How can a small helical protein hold on to a surface that mixes oily side chains with polar and charged ones? Burying the former releases water, but covering the latter is costly unless they find new partners. The surface here belongs to the regulatory protein ArsR from Acidithiobacillus ferrivorans. Every structure and outcome below comes from computation, with nothing measured at the bench.

The target sequence is MNNIYGEPGNIPRVAKVIMAVSHPIRYKMICLIGAGDISLMSLTKAVNSSHSNTSQHLILLKNAGLVVIRRIDNRVYCHIADPRILYILSTINNMFAKK

The 88-residue starting minibinder is SALEEAEEKALEALGKFLTVLDQVIRAAGREGLRDFYKEKFEKVIELMAELSELEDEEEDEEKEEKKMKLWKELAAAADEIYEAAVNA

The predicted pose of the binder on its target:
Amino acid sequence: MNNIYGEPGNIPRVAKVIMAVSHPIRYKMICLIGAGDISLMSLTKAVNSSHSNTSQHLILLKNAGLVVIRRIDNRVYCHIADPRILYILSTINNMFAKK
Amino acid sequence: SALEEAEEKALEALGKFLTVLDQVIRAAGREGLRDFYKEKFEKVIELMAELSELEDEEEDEEKEEKKMKLWKELAAAADEIYEAAVNA
């Protein structure tokens, strides 16, 4: 485990993952989920978007391997698949916080 | 297509930049060493956000031209940081 950003052969895939979190709504969703577990309904309210739009963005995050989605009693919940992405985003954000 | 090629080159450049990300962040932030790295990193972040926000626009030739320009700029910015980091 010498490089948390992946092996050279995985470079295009890692870059696609980073691009997936660069969309403002998806970035906000990752921050709102954080280290916790949140329902799609709560996430929809917090990002102030439609349920269908939020659900579409959540699916895009899942397909990029960034979140895990679970269904419990007809409700949809999610959490971050690998918390290392939160560390990376926090580090980048701190770099620009005092402009 | 030309758009797909520009996207692929940008993602490859971004991936190479990510292999030196830890070095760039340390140089730009906590050491106070390199305003150069911080400025270039900001440009990469801005370009990624602009490309991602284009997802919200209707598909047409203007959008395609914007994406082409932004992908090319992203590739150039990421390559510049990578070259500076590996030659440092």
């Amino acid at each position: 485990m010498n490089n948390i950003y992946g092996e050279p052969g995985n470079i295009p895939r890692v870059a696609k993952v980073i691009m997936a979190v660069s969309h403002p709504i998806r970035y906000k969703m990752i921050c709102l989920i954080g280290a916790g577990d949140i329902s799609l309904m709560s996430l929809t309210k917090a990002v102030n978007s439609s349920h269908s739009n939020t659900s579409q963005h959540l699916i895009l995050l899942k397909n990029a391997g960034l979140v895990v989605i679970r269904r419990i009693d007809n409700r949809v919940y999610c959490h971050i698949a690998d918390p290392r992405i939160l560390y990376i985003l926090s580090t980048i954000n701190n770099m620009f916080a005092k402009k | 297509s030309a758009l797909e090629e520009a996207e692929e080159k940008a993602l490859e450049a971004l991936g190479k930049f990510l292999t030196v990300l830890d070095q760039v962040i340390r140089a730009a932030g906590r050491e106070g060493l390199r305003d150069f790295y911080k400025e270039k990193f900001e440009k990469v972040i801005e370009l990624m956000a602009e490309l991602s926000e284009l997802e919200d626009e209707e598909e047409d030739e203007e959008k395609e031209e914007k994406k082409m320009k932004l992908w090319k700029e992203l590739a150039a910015a990421a390559d510049e940081i990578y070259e500076a980091a590996v030659n440092a």

Substitutions always refer to the binder, and each trial modifies the running best, initially the starting design.

The first trial makes Leu11Tyr and Glu12Lys in helix 1 and Glu53Asp in helix 2. The starting design has no reliable placement on the target, so the old residues have no assignable partners. The variant underperforms in silico. It too lacks a dependable binding mode, leaving no contacts to explain the result.

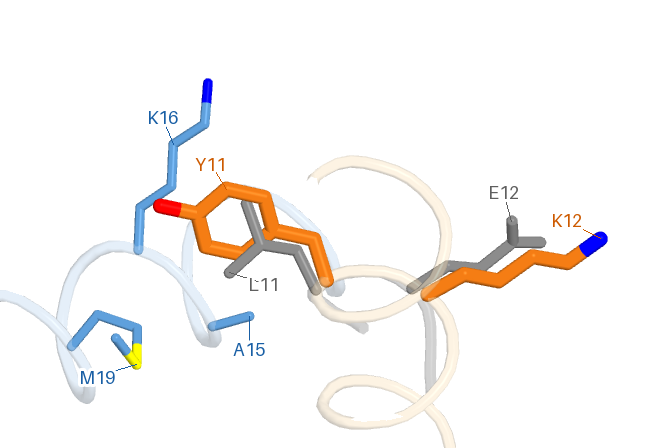
Leu11Tyr and Glu12Lys near target Ala15, Lys16 and Met19, with old side chains gray, new ones orange and target residues blue. Throughout, dashed lines are the polar contacts of just the one model drawn; the text goes by what most predictions agree on, which may be fewer bonds.

Trial 2 introduces Ile45Trp and Glu53Ile in helix 2, again at positions without known partners. Predicted affinity increases greatly, and this becomes the running best. Trp45 lies against target Ser22, Tyr27 and Ile92, while Ile53 meets target His23 and Pro24. The broad indole ring and the new nonpolar side chain plausibly anchor the helix, though their contributions cannot be separated.

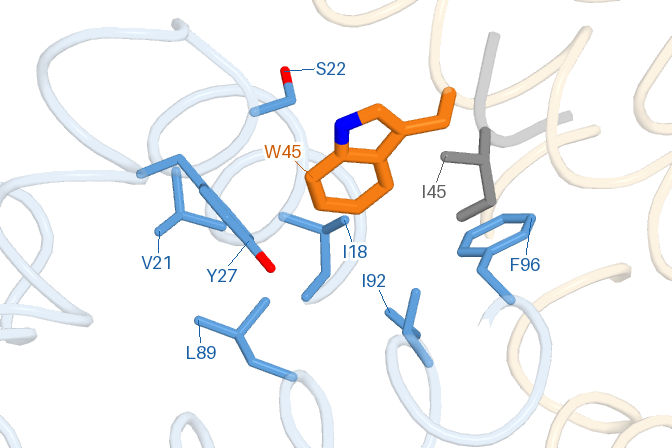
Ile45Trp among target Ile18, Ser22, Tyr27 and Ile92.

Trial 3 pairs Leu51Glu in helix 2 with Leu74Phe in helix 3. Leu51 rests on target Met19, which Leu74 only grazes. The design underperforms badly in silico, and its placement becomes uncertain. A carboxylate may be unwelcome beside methionine, or the phenyl ring may crowd the binder's helices.

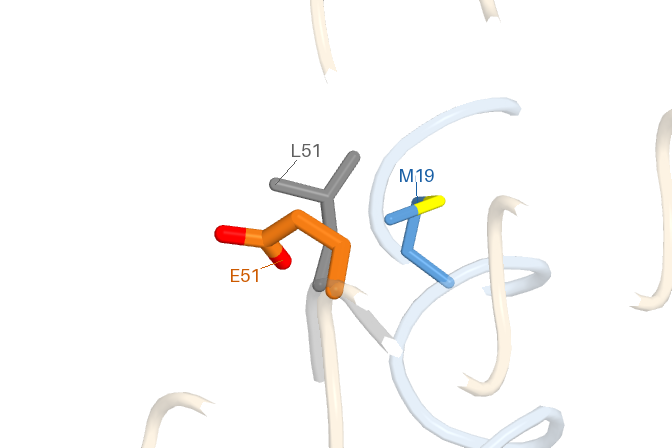
Leu51Glu beside target Met19.

Trial 4 combines Lys16Arg, Glu42Thr and Ser52His. Lys16 brushes target Ile11, Glu42 contacts target Phe96, and Ser52 hydrogen-bonds to the backbone of target His23. Predicted affinity holds roughly steady, so the running best stays. His52 hydrogen-bonds to target Ser22 and the Met19 backbone, but binder Met48, Leu51 and Ile53 lose contacts. Gains and losses may cancel.

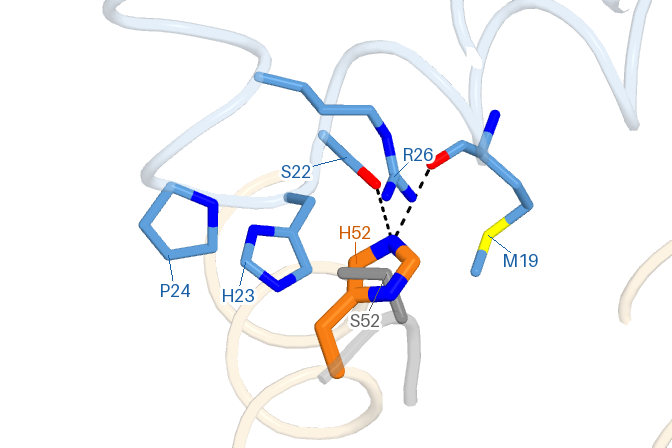
Ser52His near target Met19, Ser22 and His23.

In trial 5, Ile25Lys replaces a helix 1 residue touching target Thr91 and Met95, and Ser52Gly replaces the serine bonded to target His23. Predicted affinity decreases. Lys25 keeps only target Met95, and Gly52 merely skims target His23 and Arg26. Unlike serine or histidine, glycine has no side chain for hydrogen bonding, which may contribute to the decline.

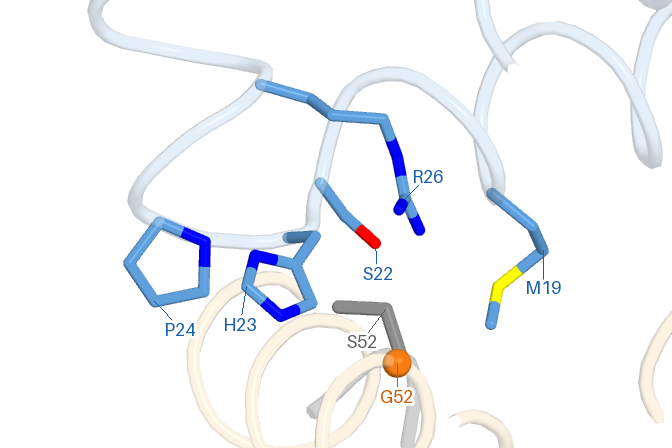
Ser52Gly near target His23 and Arg26.

Trial 6 tests Leu21Met, Leu51Gln and Asp56Gly. The old residues respectively graze target Ile88, lean on target Met19 and hydrogen-bond to target His23. The variant performs about equally in silico and is not kept. Met21 reaches target Ile92, Gln51 retains target Met19, and Gly56 loses contact. Position 51 thus seems to accept a neutral polar group, and the Asp56 bond is either dispensable or compensated.

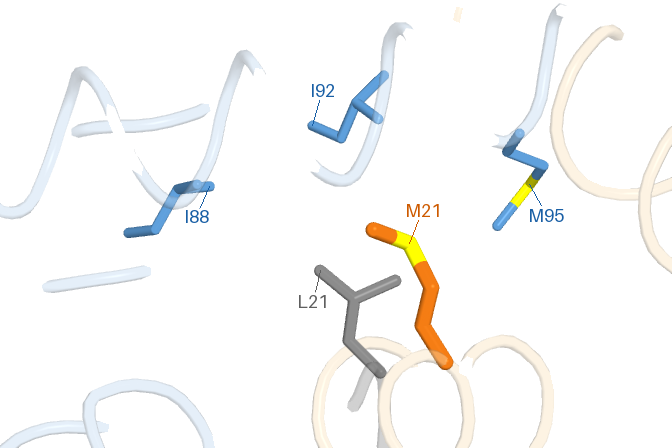
Leu21Met near target Ile88, Ile92 and Met95.

Trial 7 makes Leu11Phe and Leu21Pro in helix 1, where Leu11 covers target Ala15 and Lys16, and Leu21 lightly meets target Ile88. The pair underperforms in silico. Phe11 adds target Met19, but binder Leu14 loses that partner, Phe41 leaves target Ile92, and Pro21 makes no lasting contact. Proline may distort the helix, or the ring may displace its neighbor.

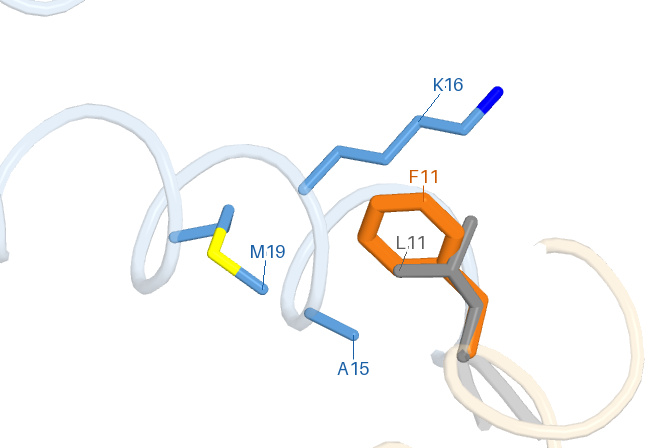
Leu11Phe near target Ala15, Lys16 and Met19.

Trial 8 brings Lys38Arg and Glu42Gln to helix 2, where both old residues touch target Phe96. Predicted affinity is essentially unchanged, and neither is adopted. Arg38 preserves the contact while Gln42 loosens it, suggesting that position 42 contributes little there.

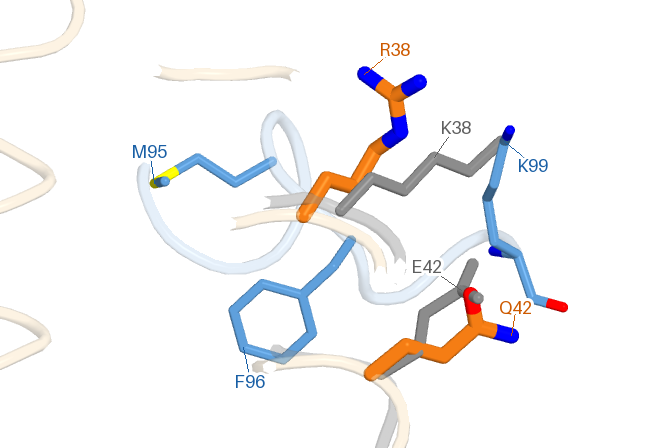
Lys38Arg and Glu42Gln near target Met95 and Phe96.

Trial 9 applies Ala49Ser and Asp56Glu in helix 2. Ala49 just reaches target Ser22 and Pro24, and Asp56 hydrogen-bonds to target His23. This design outperforms the running best in silico and replaces it. Ser49 bonds to the backbone of target Ser22, and the longer Glu56 bonds to both target His23 and His57. These added bonds may help, although helix 1 also shifts its contacts toward target Ile4 and Tyr5.

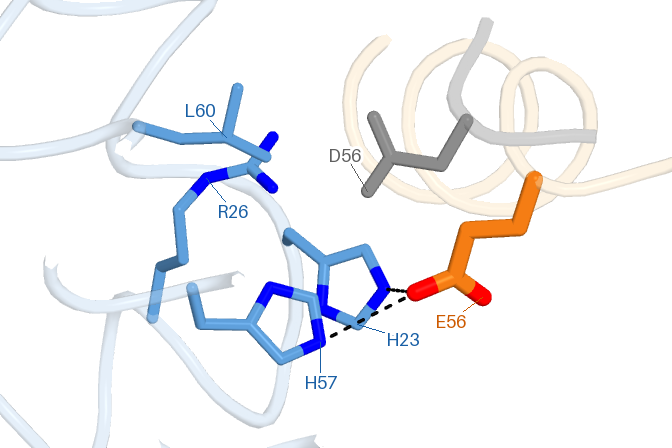
Asp56Glu near target His23 and His57.

Trial 10 joins Leu18Met, Ile25Lys and Glu42Asp. Leu18 touches target Ile4, Val14, Ala15 and Ile18, Ile25 touches target Thr91, and Glu42 touches target Phe96. Predicted affinity rises sharply, and all three are carried forward. Met18 keeps target Val14 and Ile18, Lys25 lies along target Met95, and Asp42 disengages. Binder Leu11, Leu14 and Ala28 gain target Ala15, Ile18 and Phe96, respectively. The substituted residues' own contacts hardly explain the gain, so helix 1 may simply seat better. Ile25Lys also appeared in trial 5, a reminder that a combination's outcome does not describe each member.

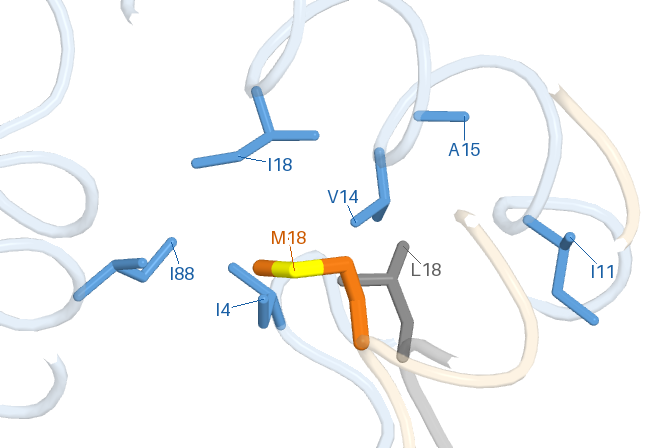
Leu18Met near target Val14, Ala15 and Ile18.

Trial 11 makes Asp22Phe and Lys25Pro in helix 1. Asp22 has no consistent partner, while Lys25 contacts target Met95. A large decrease in predicted affinity follows. Phe22 finds target Ile88 and Pro25 retains target Met95, but binder Ala28 and Arg34 lose target Phe96. Proline lacks the backbone NH that a helix needs, and could upset this end of the interface.

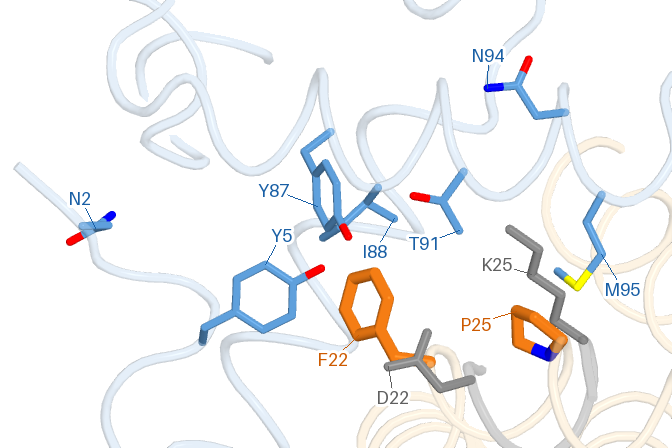
Asp22Phe and Lys25Pro near target Ile88, Thr91 and Met95.

Trial 12 couples Leu11Phe with Arg34Leu. Leu11 sits on target Ala15 and Lys16, while Arg34, in helix 2, lies against target Phe96 and the like-charged Lys98. In silico, the variant underperforms by a wide margin. Leu34 touches target Met95 instead, Phe11 adds target Met19, and binder Leu14 and Ala28 lose contacts. Arginine's reach may be worth more than the repulsion costs, or Phe11 may again disturb the packing.

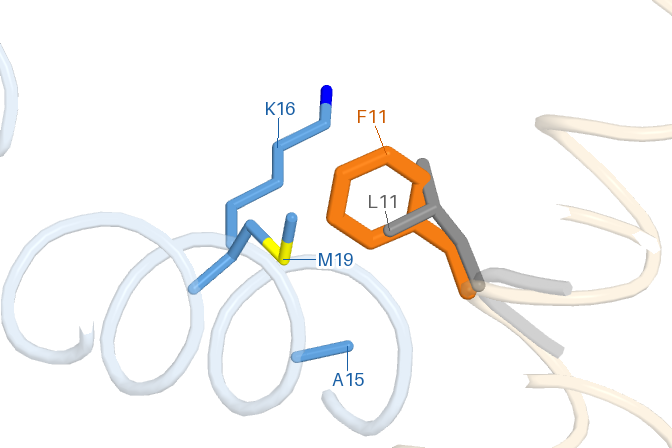
Leu11Phe beside target Ala15, Lys16 and Met19.

Trial 13 makes Asp22Phe, Asp42Lys and Met48Leu. Neither aspartate holds the target steadily, whereas Met48, in helix 2, spans target Ile18, Met19 and Ser22, with its backbone hydrogen-bonded to Ser22. Predicted affinity falls steeply. Phe22 reaches target Tyr5, Gly6 and Ile88, and Lys42 meets target Phe96, but Leu48 keeps only target Met19. Branched leucine may fit poorly where flexible methionine lay.

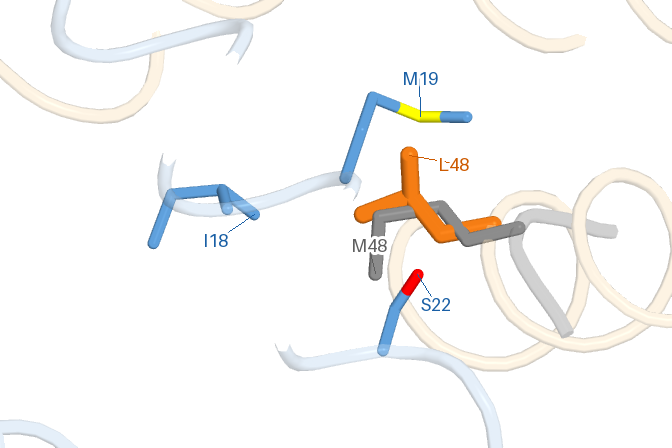
Met48Leu near target Ile18, Met19 and Ser22.

Trial 14 combines Leu14Met, Lys25Pro and Met48Leu. Leu14 covers target Ala15, Ile18 and Met19, Lys25 meets target Met95, and Met48 spans target Ile18, Met19 and Ser22. The design underperforms severely in silico. No reliable binding mode remains, perhaps because both contacting helices are disturbed at once.

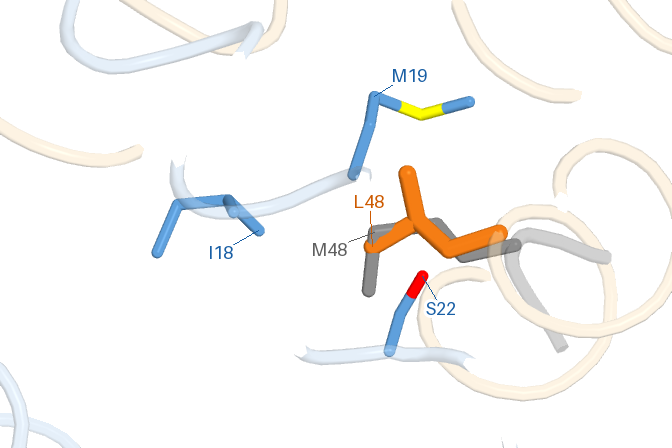
Met48Leu beside target Ile18, Met19 and Ser22.

Trial 15 alters helix 1 with Leu14Met, Gly15Tyr and Met18Leu. Leu14 contacts target Ala15, Ile18 and Met19, Gly15 skims target Ile11 and Ala15, and Met18 contacts target Val14 and Ile18. Predicted affinity decreases greatly. Tyr15 meets target Ile11, but Met14 loses target Ala15, Leu18 only grazes target Val14, and binder Trp45 leaves target Ile18. A bulky ring in place of glycine may push the helices apart.

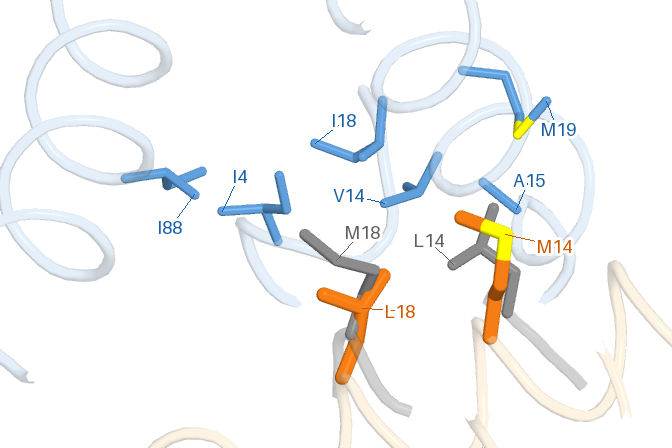
Leu14Met and Met18Leu near target Val14, Ala15, Ile18 and Met19.

Trial 16 groups Met18Leu, Asp22Phe and Asp42Lys. Of the old residues only Met18 has steady partners, target Val14 and Ile18. This variant strongly underperforms in silico. Leu18 loses target Ile18, Phe22 and Lys42 find no stable partner, and binder Ala28 and Arg34 release target Phe96. Methionine may suit this arrangement of helix 1 better, though its effect is never isolated.

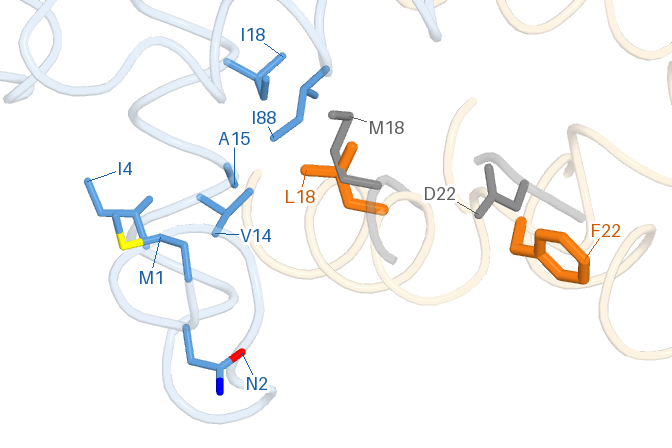
Met18Leu and Asp22Phe near target Val14, Ile18 and Ile88.

The overall best comes from trial 10 and carries Leu18Met, Ile25Lys, Glu42Asp, Ile45Trp, Ala49Ser, Glu53Ile and Asp56Glu. It far outperforms the start in silico, with a confidently modelled interface.

Its sequence is SALEEAEEKALEALGKFMTVLDQVKRAAGREGLRDFYKEKFDKVWELMSELSILEEEEEDEEKEEKKMKLWKELAAAADEIYEAAVNA

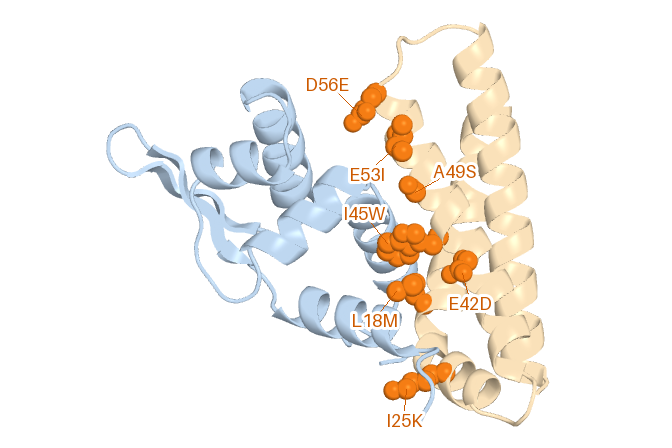
The final complex, with the target pale blue, the binder pale orange and side chains that differ from the start as orange spheres.

The predictions favor a binder that covers two nonpolar patches and a polar rim. Around target Val14, Ala15, Ile18 and Met19, they favor leucines at binder positions 11 and 14 and flexible methionines at 18 and 48, with Leu51 and Trp71 flanking target Met19. The large ring of binder Trp45 bridges target Ile18, Ser22 and Tyr27. Around target Met95 and Phe96, they favor binder Phe41, Tyr37, Leu21, Val24 and Ala28, together with the long side chains of Lys25, Arg34 and Lys38. At the rim, binder Ser52 and Glu56 supply hydrogen bonds to target His23, Glu56 also reaches target His57, and Ile53 covers target Pro24.

Since substitutions always came in groups, the warnings are tentative. The predictions disfavor proline within helix 1, aromatic rings at binder positions 11, 15 and 22, leucine at 34 or 48, glutamate at 51 and glycine at 52. Above all, they disfavor gaining a local contact while loosening the hold on target Ile18 or Phe96.